# Side-chain preferences of a minibinder against a Paenibacillus DUF4830 protein

The surface covered by the binder on its target, a DUF4830 domain-containing protein from Paenibacillus, comprised strands bearing aromatic side chains, a largely nonpolar helical stretch, a glycine-rich loop and a helix near the C-terminus. The binder, a helical protein of 68 residues, initially met this surface mainly through its second and third helices and the loop after its first. All structures and outcomes described here were computed, and none was measured in an experiment.

Target sequence, possibly a single domain of the protein: MKTGRAALLIFLLLAACNGSGEVQVPREHSLAKSYLEDKGYRVLSYEGEVQSYELTKDVLKKLPGKIVWGLQSVDPDRYLGKMIRVQKFVVKGHPLSKGKVDVYVYENEGEPFGGTSFPQDQYGSAGSGWSLDGKTLEEVHSVSFPDWREAWQEKYGS

Starting binder sequence: MSDAQARRLLILMAERIAKEKEEFDKPFAERMIKSIRKALDSDDPEKRRELVEFYADDFPDLYEEVKQ

Each mutant was made from, and compared with, the best design up to that point, termed the parent sequence. All edits were in the binder.

1. Glu22His and Ala29Leu together were predicted to leave affinity for the target about as it was. In helix 1, His22 exchanged a backbone hydrogen bond to target Gln51 for contact with target Pro64, while binder Glu23 took up a backbone bond to that glutamine. In helix 2, Leu29 rested against the same proline, which alanine had only grazed. The added contact brought no clear benefit, and neither edit was kept.

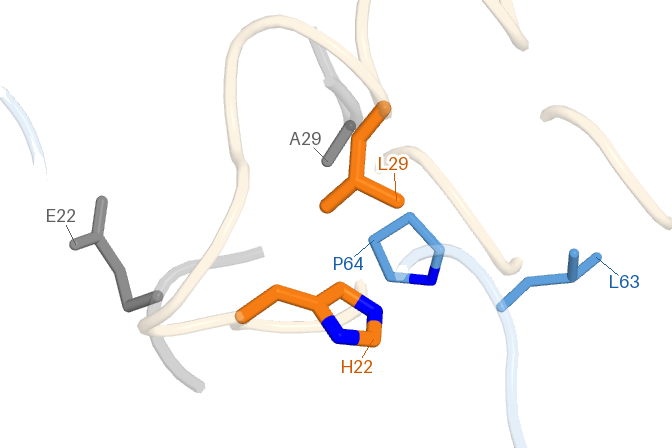
Glu22His and Ala29Leu near target Leu63 and Pro64, with old side chains in gray, new ones in orange and target residues in blue. Each close-up shows one of several predicted models, with close polar atoms joined by dashes; the text follows the consensus of the predictions, so the two can differ.

2. For Phe28Met with Arg31His, the computed verdict was a gain. Both positions lay in helix 2. Met28 covered less than the phenylalanine had, but retained target Pro64, Val68 and Phe118. His31 gave up a salt bridge to target Asp102, lay against target Phe118, Gly129 and Trp130, and hydrogen-bonded to the target backbone at Ala126 and Gly129. A compact polar ring may suit the accessible backbone of this loop, although neither edit was tested alone. Both entered the parent sequence.

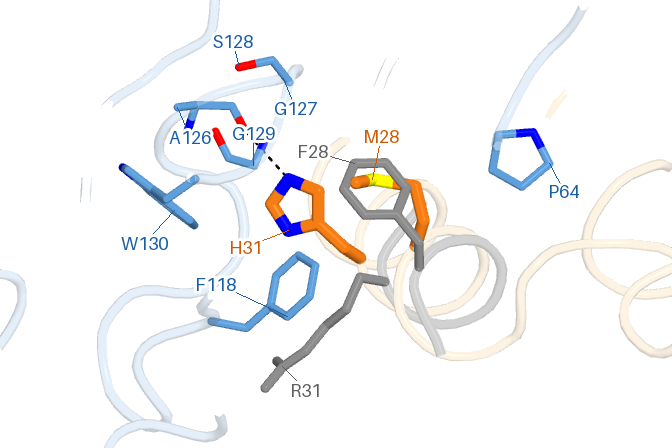
Phe28Met and Arg31His with target Pro64, Phe118 and the loop from Ala126 to Trp130.

3. Pro27Ile and Met32His, when compared with the parent sequence, produced looser predicted binding. In helix 2, Ile27 added target Val50 and Phe118 to the proline's contact with target Tyr104, while position 32 shifted from target Leu63 to Ile67. Placing a polar histidine among these aliphatic side chains may have cost more than the isoleucine could recover. Both edits were discarded.

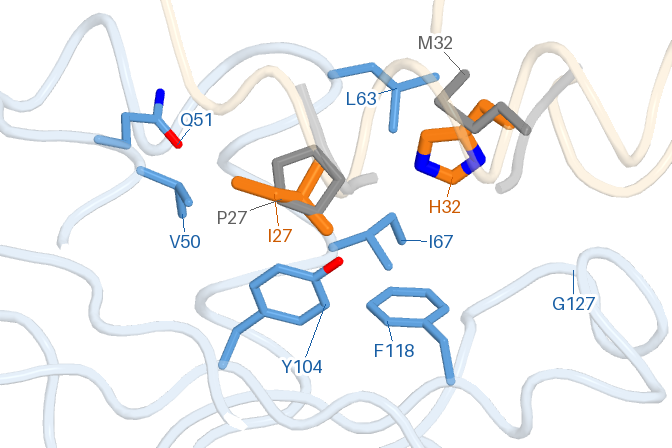
Pro27Ile and Met32His with target Val50, Leu63, Ile67, Tyr104 and Phe118.

4. Given Ser35Thr, modelled binding to the target rose. Serine and threonine both sat against target Gly124 from helix 2. Elsewhere, binder Phe24 gained contact with target Val59 and Lys62, and binder Asp25 with target Tyr106, though helix 3 lost some contacts. The extra methyl group may have fitted more snugly against the glycine, but the unchanged local partner left the reason uncertain. Thr35 was carried forward.

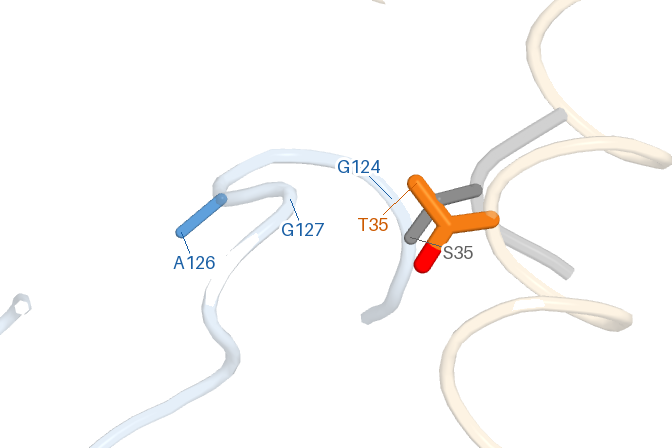
Ser35Thr beside target Gly124, Ala126 and Gly127.

5. Phe24Gln with Pro27Ile left the expected affinity essentially unchanged. In the binder's loop, Gln24 kept the backbone hydrogen bond to target Gln51 and the contact with target Pro64, but let go of target Val59 and Lys62. Ile27 spread beyond target Tyr104 to reach Val50, Gln51, Val86 and Phe118. The two changes may have offset each other, or each may have mattered little. The parent sequence stood.

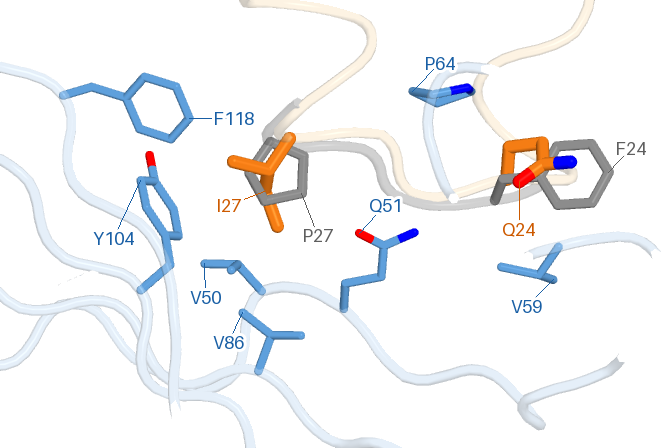
Phe24Gln and Pro27Ile with target Val50, Gln51, Val59, Pro64, Val86, Tyr104 and Phe118.

6. Ile17Leu and Phe24Ser were assessed together, and the prediction was a gain. Leu17 in helix 1 just reached target Pro64, whereas isoleucine had made no lasting contact. Ser24, like the glutamine before it, retained target Gln51 and Pro64 while losing Val59 and Lys62. Binder Lys21 gained a backbone hydrogen bond to target Gln51, and binder Asp25 met target Pro64. A small residue may have let the loop settle more closely, though the leucine could also have contributed. Both edits were adopted.

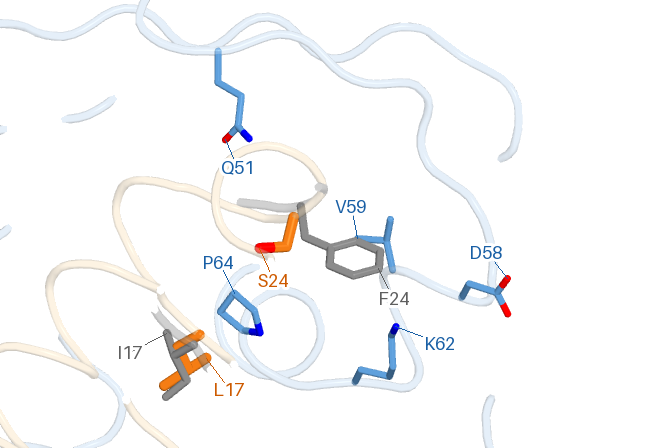
Phe24Ser and Ile17Leu near target Gln51, Val59, Lys62 and Pro64.

7. Relative to the parent sequence, Met28Val and Met32Tyr gave looser computed binding. The shorter Val28 kept target Pro64, Val68 and Phe118 but no longer reached Ile67 or Ser128. Tyr32 left target Leu63 and hydrogen-bonded to the backbone of target Ser128, while binder His31 lost its bond to target Ala126. Flexible methionines probably followed this nonpolar surface better, although the loss could not be assigned to either position. Neither edit was retained.

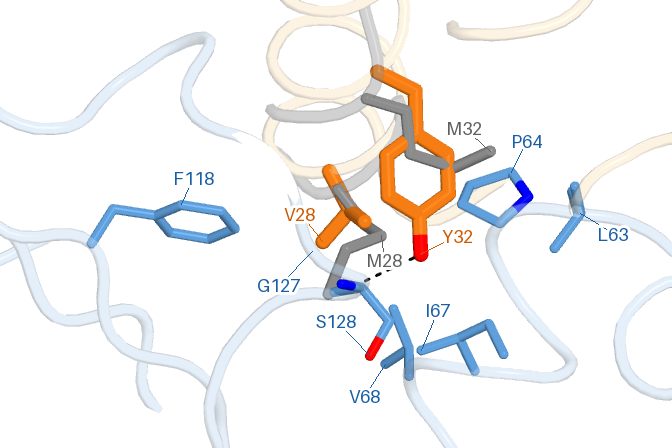
Met28Val and Met32Tyr with target Leu63, Pro64, Ile67, Val68, Phe118 and Ser128.

8. With Glu53Asp, predicted binding stayed level. The glutamate in helix 3 had no consistent partner on the target, and the aspartate only brushed target Arg149. Shortening a peripheral side chain while preserving its charge apparently changed little, and Glu53 remained.

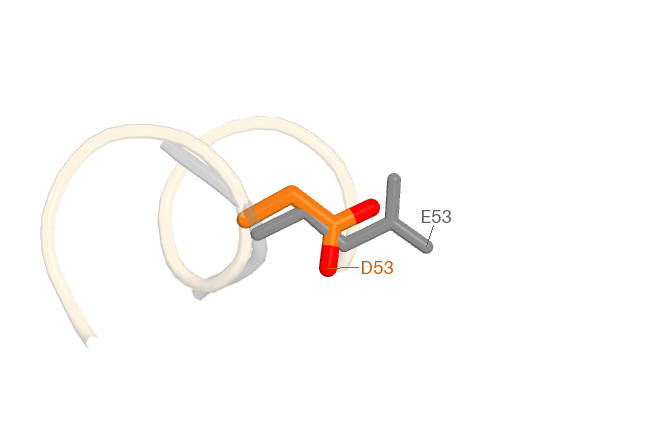
Glu53Asp, with no target residue close enough to be drawn.

9. Asp25Ala made no clear difference to modelled affinity. In the binder's loop, the aspartate had hydrogen-bonded to target Tyr53 and Tyr106 and touched target Pro64 and Val68. Alanine kept the proline contact and formed a backbone hydrogen bond to target Gln51, as binder Ser24 lost its own. The bonds to the tyrosines may have done little more than repay the cost of removing a carboxylate from water. The edit was not taken up.

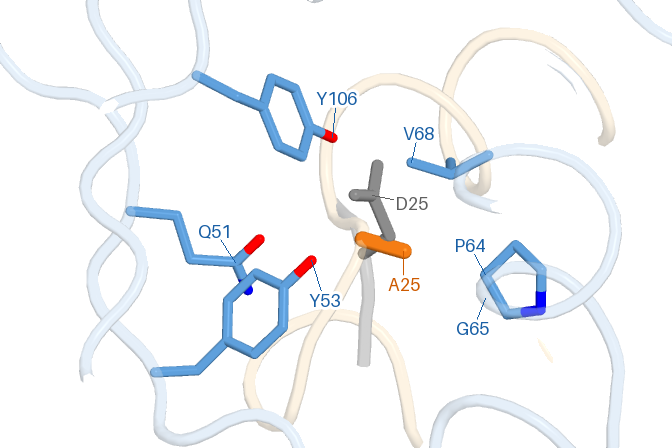
Asp25Ala with target Gln51, Tyr53, Pro64, Val68 and Tyr106.

10. The predicted verdict on Glu20Ala with Lys67Met was a gain. In helix 1, Ala20 lightly touched target Leu63 and Pro64, where glutamate had made no stable contact. Position 67 in helix 4 had no regular target partner before or after. Binder Leu17 now lay against target Leu63, and binder Ser24 moved from target Gln51 and Pro64 to Tyr53 and Val59. Removing a charge beside a nonpolar patch was a plausible cause, but an indirect effect of Met67 could not be excluded. Both joined the parent sequence.

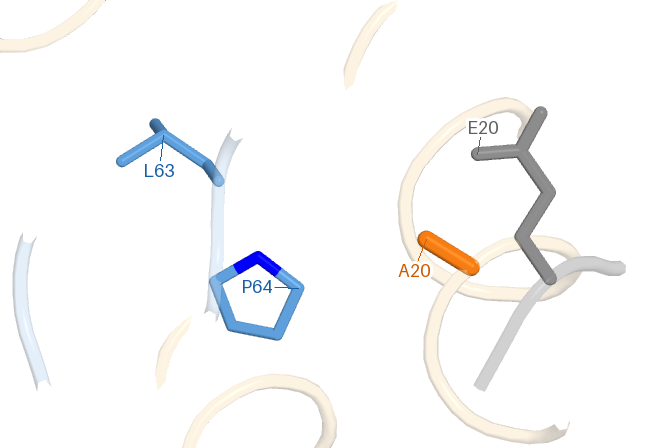
Glu20Ala beside target Leu63 and Pro64.

11. The mutant carrying Ala29Trp and Glu53Trp was predicted to bind more loosely than the parent sequence. Trp29 met target Pro64, as alanine had, while Trp53 gained contact with target Pro146 and a backbone hydrogen bond to target Arg149. However, binder Leu17, Lys21 and Met32 lost their contacts with target Leu63, Gln51 and Ile67, respectively. One or both bulky rings may have displaced the binder, and the pair was dropped.

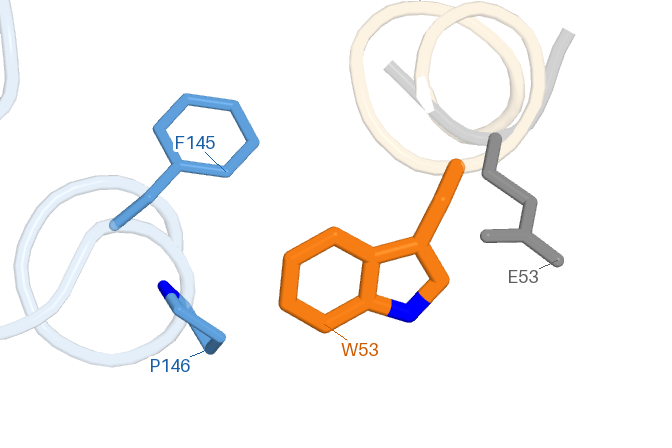
Glu53Trp beside target Phe145 and Pro146.

12. Given Ser24Tyr, computed binding dropped sharply. The tyrosine kept the loop's contacts with target Tyr53 and Val59 and added target Pro64, while binder Met32 lost target Ile67. These changes alone did not explain so large a fall. An aromatic ring may have crowded the loop, an inference consistent with the earlier gain when phenylalanine was replaced by serine alongside Ile17Leu. Ser24 was retained.

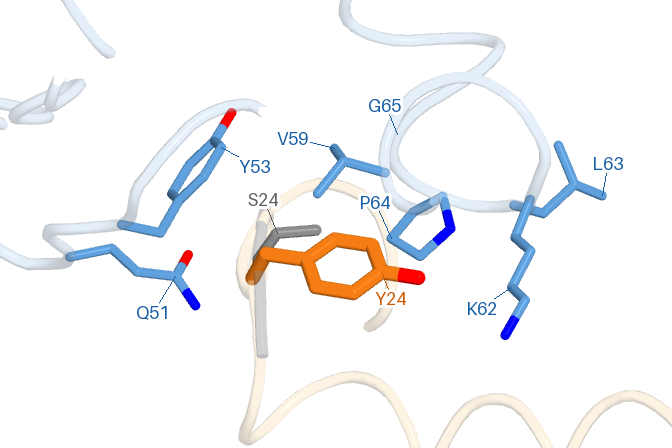
Ser24Tyr with target Gln51, Tyr53, Val59 and Pro64.

13. Lys34Trp with Asp58Gln weakened the predicted affinity. In helix 2, Trp34 lay against target Tyr123 and Gly124 but lacked the lysine's hydrogen bond to that tyrosine. In helix 3, Gln58 still touched target Leu63, but the salt bridges to target Lys66 and Arg149 gave way to a hydrogen bond with Lys66. Losing a negative charge between these basic residues was a likely cause, though it was not isolated. Both edits were rejected.

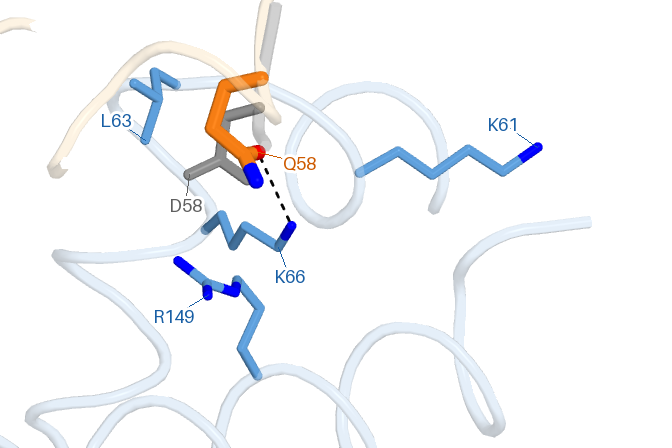
Asp58Gln with target Lys61, Leu63, Lys66 and Arg149.

14. For Lys38Arg with Tyr55Phe, the modelled result was neutral. Position 38 in helix 2 only skimmed target Tyr123 with either side chain. In helix 3, Phe55 stayed against target Leu63 but lost the tyrosine's contact with target Gly127, including a hydrogen bond to its backbone. The hydroxyl therefore appeared dispensable. The parent sequence was unchanged.

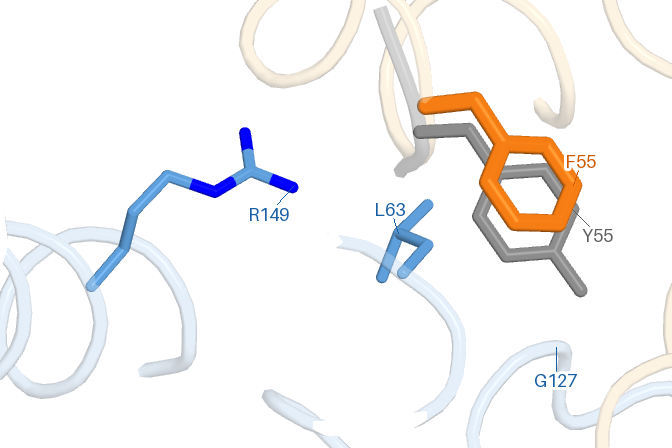
Tyr55Phe with target Leu63, Gly127 and Arg149.

15. Lys34Arg and Lys38Arg, set against the parent sequence, produced about equivalent predicted binding. Arg34 lost the lysine's hydrogen bond and packing with target Tyr123 and found no lasting replacement, while Arg38 made only glancing contact with target Tyr123 and Ser125. This end of helix 2 seemed to depend little on which basic residue it carried. Both lysines stayed.

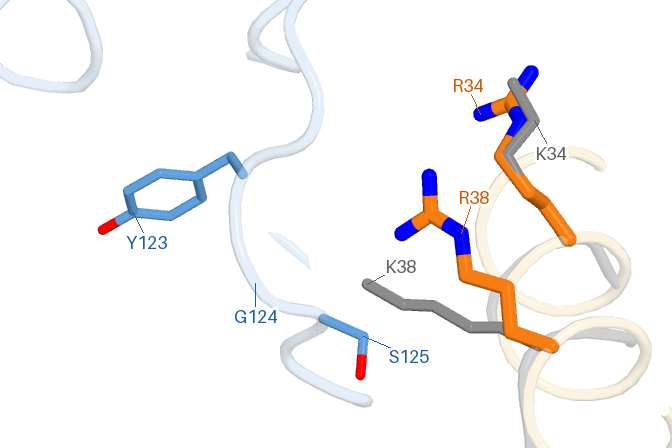
Lys38Arg and Lys34Arg near target Tyr123, Gly124 and Ser125.

16. With Tyr55Phe and Asp57Glu, expected binding held roughly steady. Phe55 again kept target Leu63 and lost target Gly127. Further along helix 3, Glu57 preserved the aspartate's packing and salt bridge with target Arg149, suggesting that the flexible arginine could accommodate either length of acid. Neither edit was carried forward.

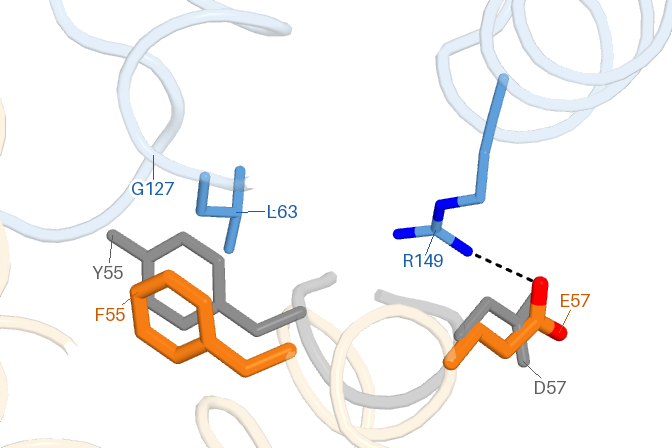
Tyr55Phe and Asp57Glu with target Leu63, Gly127 and Arg149.

The best design overall was mutant 10, which carried Ile17Leu, Glu20Ala, Phe24Ser, Phe28Met, Arg31His, Ser35Thr and Lys67Met. It was predicted to be far better than the starting binder, and its interface was modelled with confidence.

Final binder sequence: MSDAQARRLLILMAERLAKAKEESDKPMAEHMIKTIRKALDSDDPEKRRELVEFYADDFPDLYEEVMQ

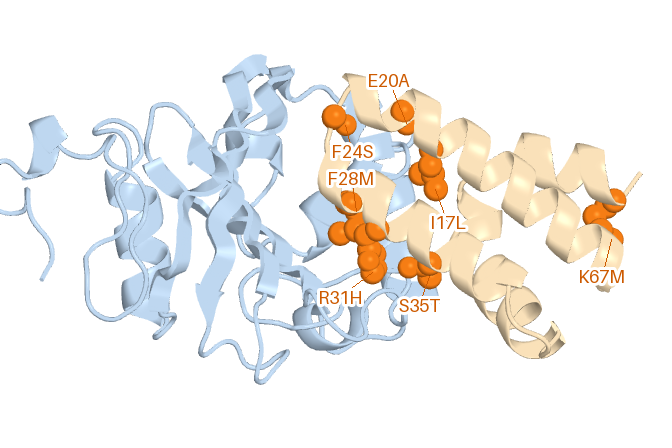
The whole final complex, with the target in pale blue, the binder in pale orange and side chains that differ from the start as orange spheres.

Taken together, the predictions favored a flexible nonpolar centre, with binder Met28 and Met32 covering target Leu63, Pro64, Ile67, Val68 and Phe118, flanked by binder Leu17 and a small, uncharged residue at position 20. Against the glycine-rich loop they favored histidine at binder position 31 and threonine at 35, although only the threonine's benefit was isolated. In helix 3, aromatic Phe54 met that loop and target Phe145, either tyrosine or phenylalanine served at 55, and acids at 57 and 58 paired with target Arg149, the latter also with target Lys66. Binder positions 25 and 38 tolerated the changes tried.

At binder position 24 the predictions favored a small serine, and tyrosine there was the clearest change to avoid. On the less direct evidence of paired edits, they also disfavored histidine or tyrosine at 32, valine at 28, tryptophans at 29, 34 and 53, and loss of the charge at 58. Fit and charge appeared to matter more on this surface than additional contact from a larger side chain.